Nanobody mutants against a Chlorovirus NFACT RNA-binding domain-containing protein

Target sequence: MKTINFNGYTIVAGQNARENDMLTLQSSGNDMWFHVENIPGSHVILKDAVEVTKDVINYAAFIAASMSKGKGNVNVIYTNIYNVEKRKFSKPGEVFVESYQHVSINLK

Starting nanobody (VHH), numbered sequentially along the chain: QLQLVESGGGLVQAGGSLRLSCTASGSGDLMGWFRQGPGKEREFVAVIKVSNGATYYVDSVKGRFTISRDNAKNTLYLQMNSLKSEDTAVYYCAAQEMDPEFYTYWGKGTRVTVSS

The two are predicted to dock like this:
């Protein structure tokens, strides 16, 4: 797992399907989940996302995009961890998210 | 121990341009620029991911500043255009290793003063 501090917040990223599952299933409370839309990539958790600014959200989205297979302009989805579900028979690293927001990140 | 040395700071009129350079003895996973204005906390400006060239900027500098890196020379650049008085700060080059010990290396800083 990779961990980054930014503006007093902790951002944690999984590096494989097992770490993604562990990270996501162990997250709770006000944690915020990030992932590139429809592309393989890390699960990224912004820990304790209370009173977060747009800059913090965008930086966590940048980390998610930068650790993905995406190129050019990619959409990163994010939502409170409460909205992220590991369903029965999910593949490793696979989760379901029905309510989320987007931010667009330009990867050169 | 990674060493970072900034240069290119100076006095410039509002609307002008400067290019900052940072010579590094190596690289981290992320390289970037931070700044500290008078009486303010150090704030993020721009970052580049070394492995793939992905960039991100704080909103206040988008469209005006460009971060880039010369891969062969381990040199980081910040092109600053359309400078404003609020861009006055000491600018720091930074390198971050994401694993195993999340260490941030800082340069000594280079002063940028934007006069109105």
């Amino acid at each position: 797992m990779k961990t980054i501090n930014f503006n007093g917040y902790t951002i944690v990223a999984g590096q494989n399907a097992r770490e993604n599952d562990m990270l996501t299933l162990q997250s709770s409370g006000n944690d915020m989940w990030f992932h590139v839309e429809n592309i393989p990539g890390s699960h990224v958790i912004l820990k304790d996302a209370v009173e977060v600014t747009k800059d913090v959200i965008n930086y966590a989205a940048f980390i998610a995009a930068s650790m993905s297979k995406g190129k050019g302009n990619v959409n990163v989805i994010y939502t409170n961890i409460y909205n992220v579900e590991k369903r029965k028979f999910s593949k490793p690293g696979e989760v379901f998210v029905e309510s989320y927001q987007h931010v667009s990140i330009n990867l050169k | 121990q990674l060493q970072l040395v900034e240069s290119g700071g100076g006095l410039v009129q509002a609307g002008g341009s400067l290019r900052l350079s940072c010579t590094a003895s190596g690289s981290g996973d992320l390289m970037g620029w931070f700044r500290q204005g008078p009486g303010k906390e150090r704030e993020f400006v721009a970052v580049i991911k070394v492995s793939n060239g992905a960039t991100y900027y704080v909103d206040s500098v988008k469209g005006r500043f460009t971060i880039s890196r010369d891969n062969a020379k381990n040199t980081l650049y910040l092109q600053m255009n359309s400078l404003k008085s609020e861009d006055t700060a000491v600018y720091y080059c930074a390198a971050q290793e994401m694993d195993p010990e999340f260490y941030t290396y800082w340069g000594k800083g280079t002063r940028v003063t934007v006069s109105s």

All structures and effects on binding were computed from predictions of the interface, not measured.

1. Phe102Pro was predicted to make binding much stronger than in the starting design. Like the phenylalanine before it, the binder's proline lay against Thr3 and Ile4 of the target's N-terminal strand. The unchanged contacts did not explain the gain, although proline may have stiffened the binder loop in a suitable shape. This mutant became the running best.

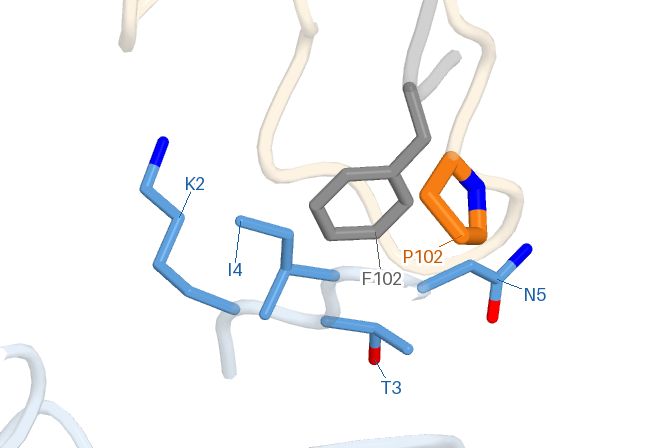
Phe102Pro beside target Lys2, Thr3, Ile4 and Asn5, with the old side chain in gray, the new one in orange and target residues in blue. Each close-up shows one of several predicted models, with close polar atoms joined by dashes; the text goes by what most predictions agree on, which may be fewer bonds.

2. With Gln96Phe, the binder was expected to bind far less readily. Binder Gln96 had rested against target Ile4 and hydrogen-bonded to the backbone of target Asn5, whereas the mutant could not be placed reliably. A phenyl ring is bulkier and cannot supply that bond, either of which may have mattered.

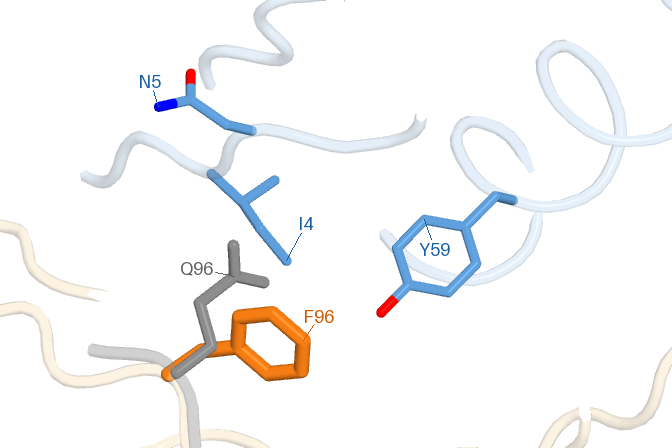
Gln96Phe laid onto the earlier design's pose, with target Ile4, Asn5 and Tyr59.

3. When Asp99Thr was present, the binder's modelled hold stayed about the same. Binder Asp99 had only grazed target Thr3, while threonine formed a backbone-to-backbone hydrogen bond with it, and binder Leu30 gained contact with target Ile63. These additions brought no clear benefit, and the mutation was not kept.

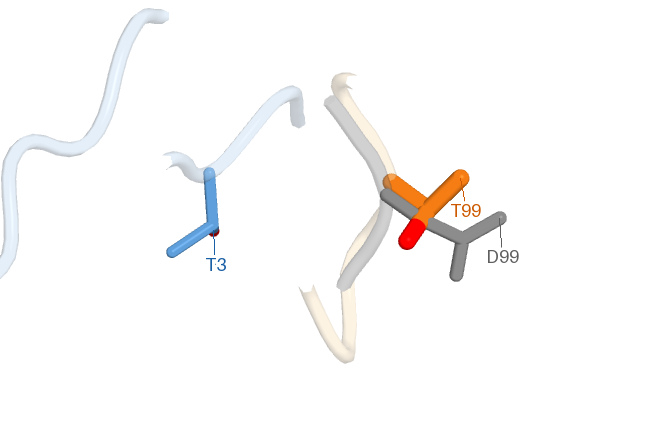
Asp99Thr beside target Thr3.

4. For Gln96Pro, the direction of predicted binding was steeply downward. No dependable bound arrangement emerged to compare with glutamine's contacts at target Ile4 and Asn5. Proline has no side-chain amide and restricts the backbone, so it probably could not engage the target strand in the same way.

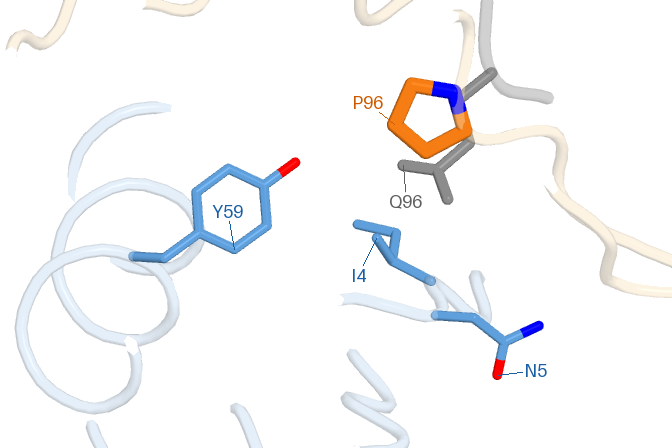
Gln96Pro with target Ile4, Asn5 and Tyr59.

5. In the Gln96Glu mutant, computed binding deteriorated greatly, and the binder's position was again uncertain. Glutamate is close to glutamine in size, but is charged and lacks its hydrogen-bond donor. Together, the replacements at binder position 96 suggested a need for the neutral amide that bonded to the backbone of target Asn5.

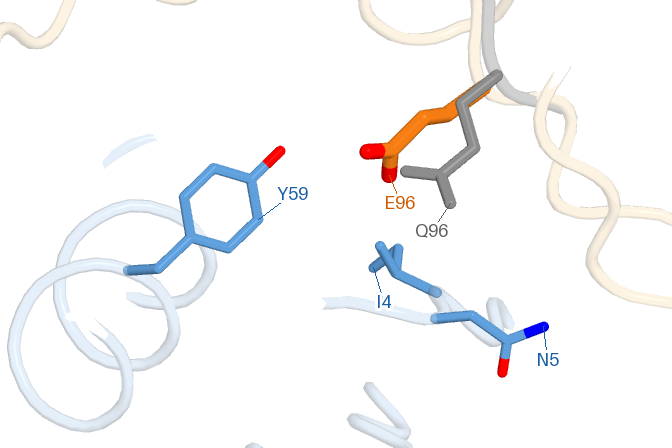
Gln96Glu with target Ile4, Asn5 and Tyr59.

6. Met98Glu hurt predicted binding severely. Binder Met98 had lain against target Lys2, Ile4 and Ile63, of which glutamate kept only Lys2, probably because a carboxylate suited the nonpolar isoleucines poorly. Binder Lys49 also lost its hydrogen bond to the backbone of target Ser66 and came near the like charge of target Lys2, while binder Pro102 lost contact with target Ile4.

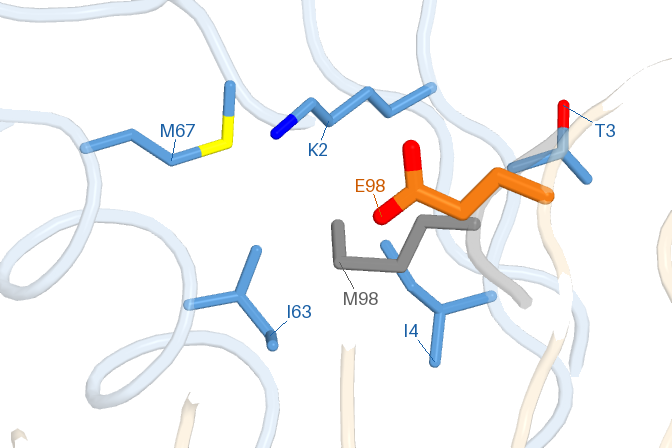
Met98Glu with target Lys2, Thr3, Ile4, Ile63 and Met67.

7. Val47Phe was predicted to make binding much weaker. Binder Val47 had sat against Tyr59 and Phe62 on the target helix, and the mutant had no trustworthy placement. The small, branched valine presumably fitted beside these aromatic residues where another ring could not.

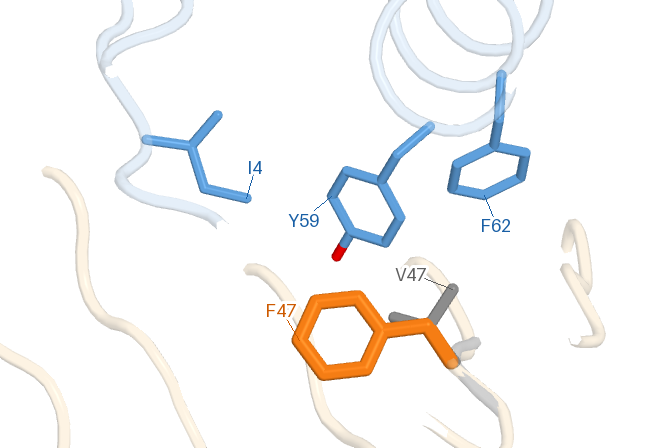
Val47Phe laid onto the earlier design's pose, with target Ile4, Tyr59 and Phe62.

8. With Asp99His and Pro102Ile together, the binder was expected to bind far less readily. Histidine, like aspartate, hardly met target Thr3. Isoleucine kept proline's contact with target Thr3 but exchanged target Ile4 for Asn5. Losing that nonpolar contact, or proline's rigidity, may have contributed, but neither mutation was tested alone.

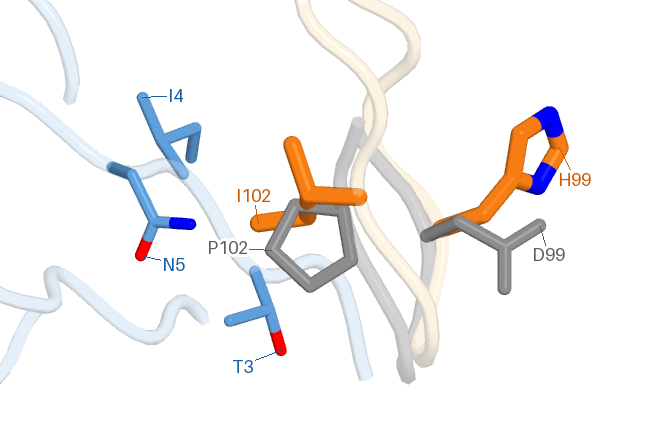
Asp99His and Pro102Ile with target Thr3, Ile4 and Asn5.

9. When Val47Trp was present, the modelled hold loosened. The binder adopted a different pose, in which tryptophan hydrogen-bonded to the backbone of target Gly29 and leaned on target Tyr82, replacing valine's contacts with target Tyr59 and Phe62. As with phenylalanine, the original site seemed unable to accommodate a large ring.

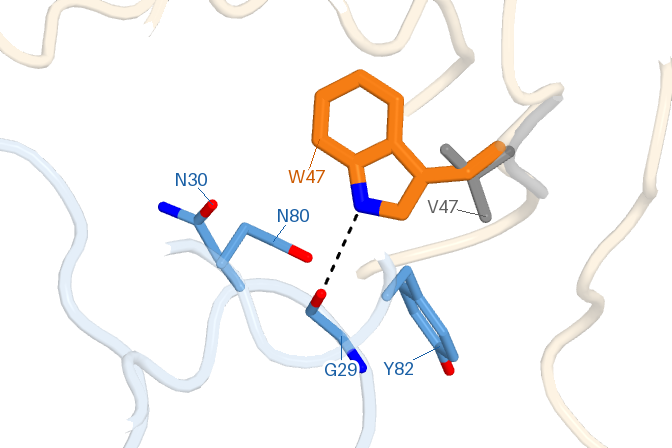
Val47Trp, with the old binder laid onto the new pose, beside target Gly29, Asn30, Asn80 and Tyr82.

10. For Thr55Asp, predicted binding showed no clear movement in either direction. Binder Thr55 had only skimmed target Phe62, Asn106, Leu107 and Lys108, and aspartate kept faint contact with all but Leu107. The new negative charge formed no salt bridge with target Lys108, and the running best was unchanged.

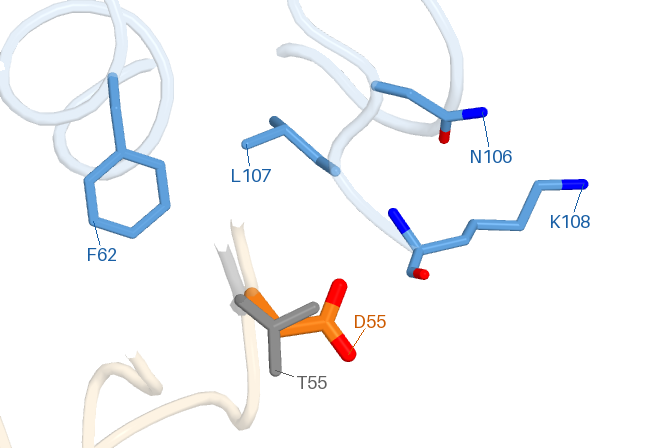
Thr55Asp with target Phe62, Asn106, Leu107 and Lys108.

11. In the Thr55Ser mutant, computed binding persisted essentially unchanged. Serine brushed the same target residues as threonine, suggesting that the missing methyl group had contributed little at this edge of the interface. The mutation was not carried forward.

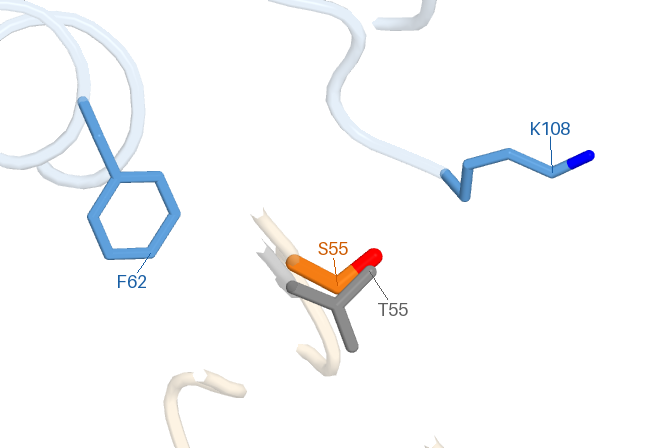
Thr55Ser with target Phe62 and Lys108.

12. Ala54Asn hurt predicted binding. Binder Ala54 had rested on target Phe62, whereas asparagine hydrogen-bonded to target Ser66 and contacted target Leu107. Binder Lys49 meanwhile lost its bond to the backbone of that serine. The new contacts apparently did not make up for these losses, and a small nonpolar group may have suited the aromatic ring better.

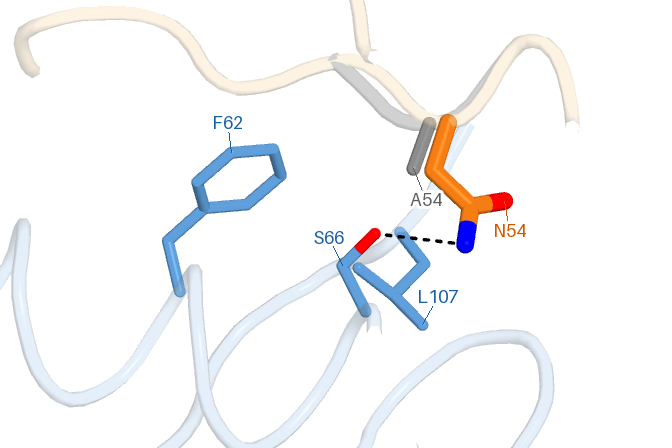
Ala54Asn with target Phe62, Ser66 and Leu107.

13. Asp99Gly was predicted to make binding stronger. Where aspartate had scarcely reached target Thr3, glycine made a backbone-to-backbone hydrogen bond and a further bond from its backbone to that residue. Threonine had also removed the charge and paired the backbones, without benefit, so the gain may have come from glycine's flexibility allowing fuller bonding. This mutant, which retained Phe102Pro, became the running best.

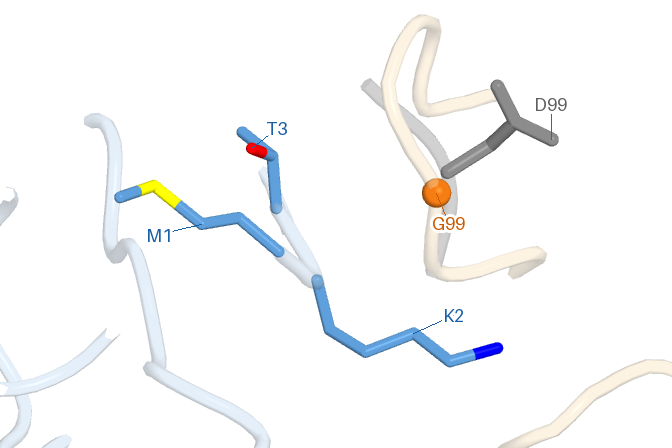
Asp99Gly with target Met1, Lys2 and Thr3.

14. With Met98Ile, the binder was expected to bind far less readily. Isoleucine kept methionine's contacts with target Lys2 and Ile4 and added target Thr3, but binder Leu30 lost contact with target Ile4. These changes hardly explained so large a decline. A branched side chain may have fitted less well than the flexible methionine, despite being nonpolar too.

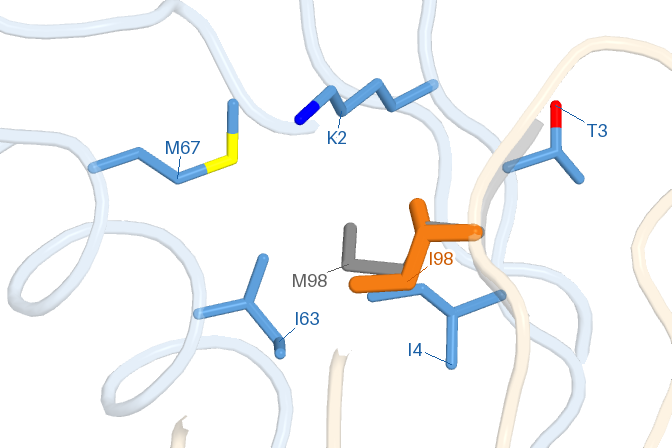
Met98Ile with target Lys2, Thr3, Ile4, Ile63 and Met67.

15. When Lys49Met and Thr55Glu were both present, the modelled hold tightened. Binder Lys49 had lain against target Ser66 and bonded to its backbone, while methionine only grazed target Phe62, Ile63 and Ser66. Binder Thr55 had rested on target Lys108 in the running best, while glutamate merely brushed target Phe62, Asn106 and Lys108. Elsewhere, binder Leu30 gained contact with target Ile63, and binder Gln96 lost a hydrogen bond to target Tyr59. A less positive binder may have suited the nearby target lysines, but the contacts gave no clear explanation and neither mutation could be credited alone. Both were carried into the running best.

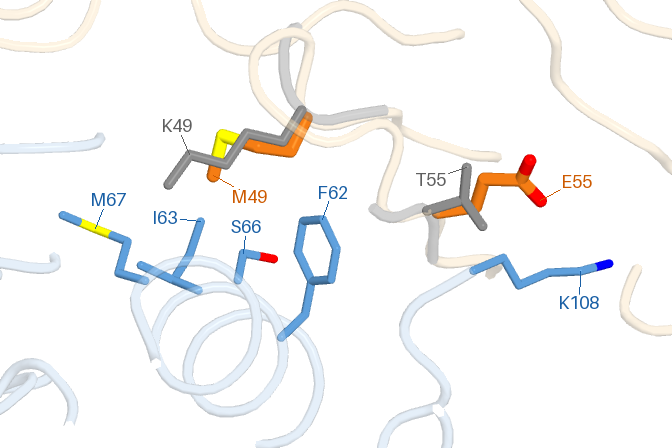
Lys49Met and Thr55Glu with target Phe62, Ile63, Ser66, Met67 and Lys108.

16. For Glu55Thr combined with Gln96Pro, the direction of predicted binding was steeply downward. Binder position 55 remained peripheral. Proline gave up glutamine's contact with target Ile4 and its bond to target Asn5, only skimming target Thr3, Asn5 and Tyr59. Binder Asp29 gained a salt bridge with target Lys2, but binder Tyr56, Asp59 and Met98 lost, respectively, their hydrogen bond to target Asn58, salt bridge with target Lys54 and contact with target Ile4. Given mutant 4, proline was the likelier cause.

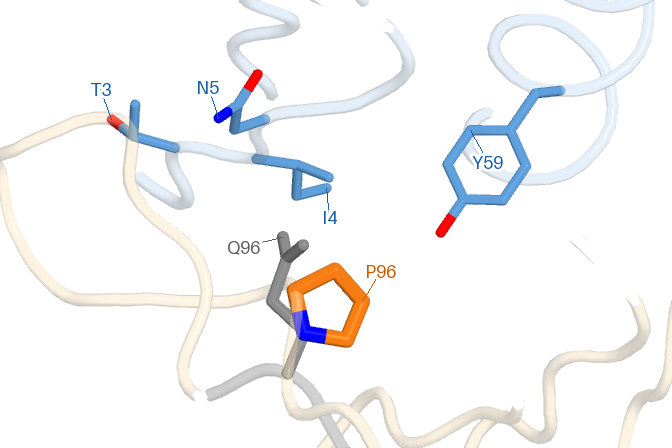
Gln96Pro with target Thr3, Ile4, Asn5 and Tyr59.

17. Gly53Tyr and Pro102Gly together hurt predicted binding. Binder Gly53 had just reached target Lys108, and tyrosine found no stable partner. Glycine at binder position 102 exchanged proline's contacts with target Thr3 and Ile4 for a backbone hydrogen bond to target Asn5, which the backbone of binder Glu101 also engaged. The loss of proline's packing was a plausible cause, although the mutations were not separated.

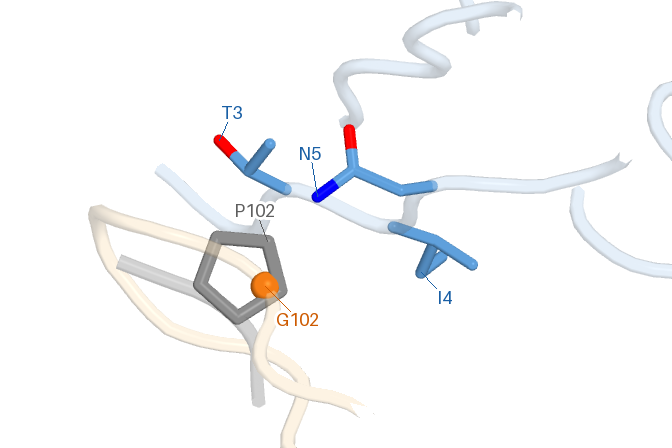
Pro102Gly with target Thr3, Ile4 and Asn5.

The best design overall was mutant 15, which carried Lys49Met, Thr55Glu, Asp99Gly and Phe102Pro. Its interface was modelled with confidence, and its predicted binding was far better than that of the starting design.

Final sequence: QLQLVESGGGLVQAGGSLRLSCTASGSGDLMGWFRQGPGKEREFVAVIMVSNGAEYYVDSVKGRFTISRDNAKNTLYLQMNSLKSEDTAVYYCAAQEMGPEPYTYWGKGTRVTVSS

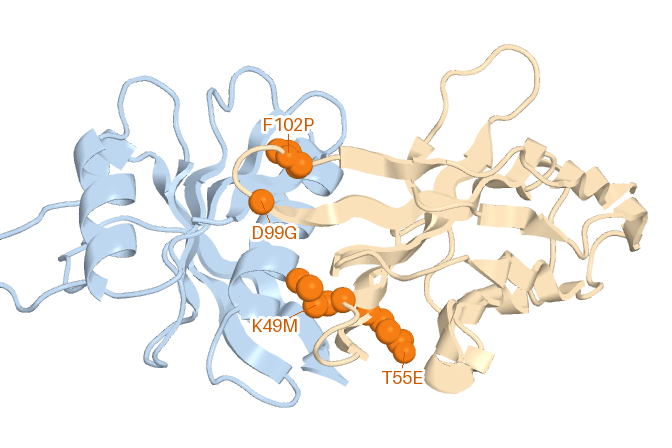
The whole final complex, with the target in pale blue, the binder in pale orange and side chains that differ from the start as orange spheres.

The predictions favored a binder that covered both the target's N-terminal strand and its neighboring helix. Along the strand, binder Leu30, Gln96, Met98 and Pro102 gathered around target Ile4, and binder Phe34 and Phe44 met target Phe6. The preferred binder residues were a neutral amide at 96, bonded to the backbone of target Asn5, an unbranched nonpolar chain at 98, glycine at 99 for backbone pairing with target Thr3, and proline at 102.

Along the helix, the predictions favored small nonpolar side chains, with binder Val47 against target Tyr59 and Phe62 and binder Ala54 against target Phe62. Binder Asn52, Tyr56 and Asp59 supplied polar links to target Ser66, Asn58 and Lys54, respectively, but were never varied. Binder position 55 tolerated several polar residues, and methionine at 49 was favored in combination with glutamate at 55. The changes to avoid in the binder were large rings at 47, asparagine at 54, glutamate or isoleucine at 98 and every tested replacement of Gln96. New hydrogen bonds did not improve predicted binding where they came at the expense of packing against target Ile4, Tyr59 or Phe62.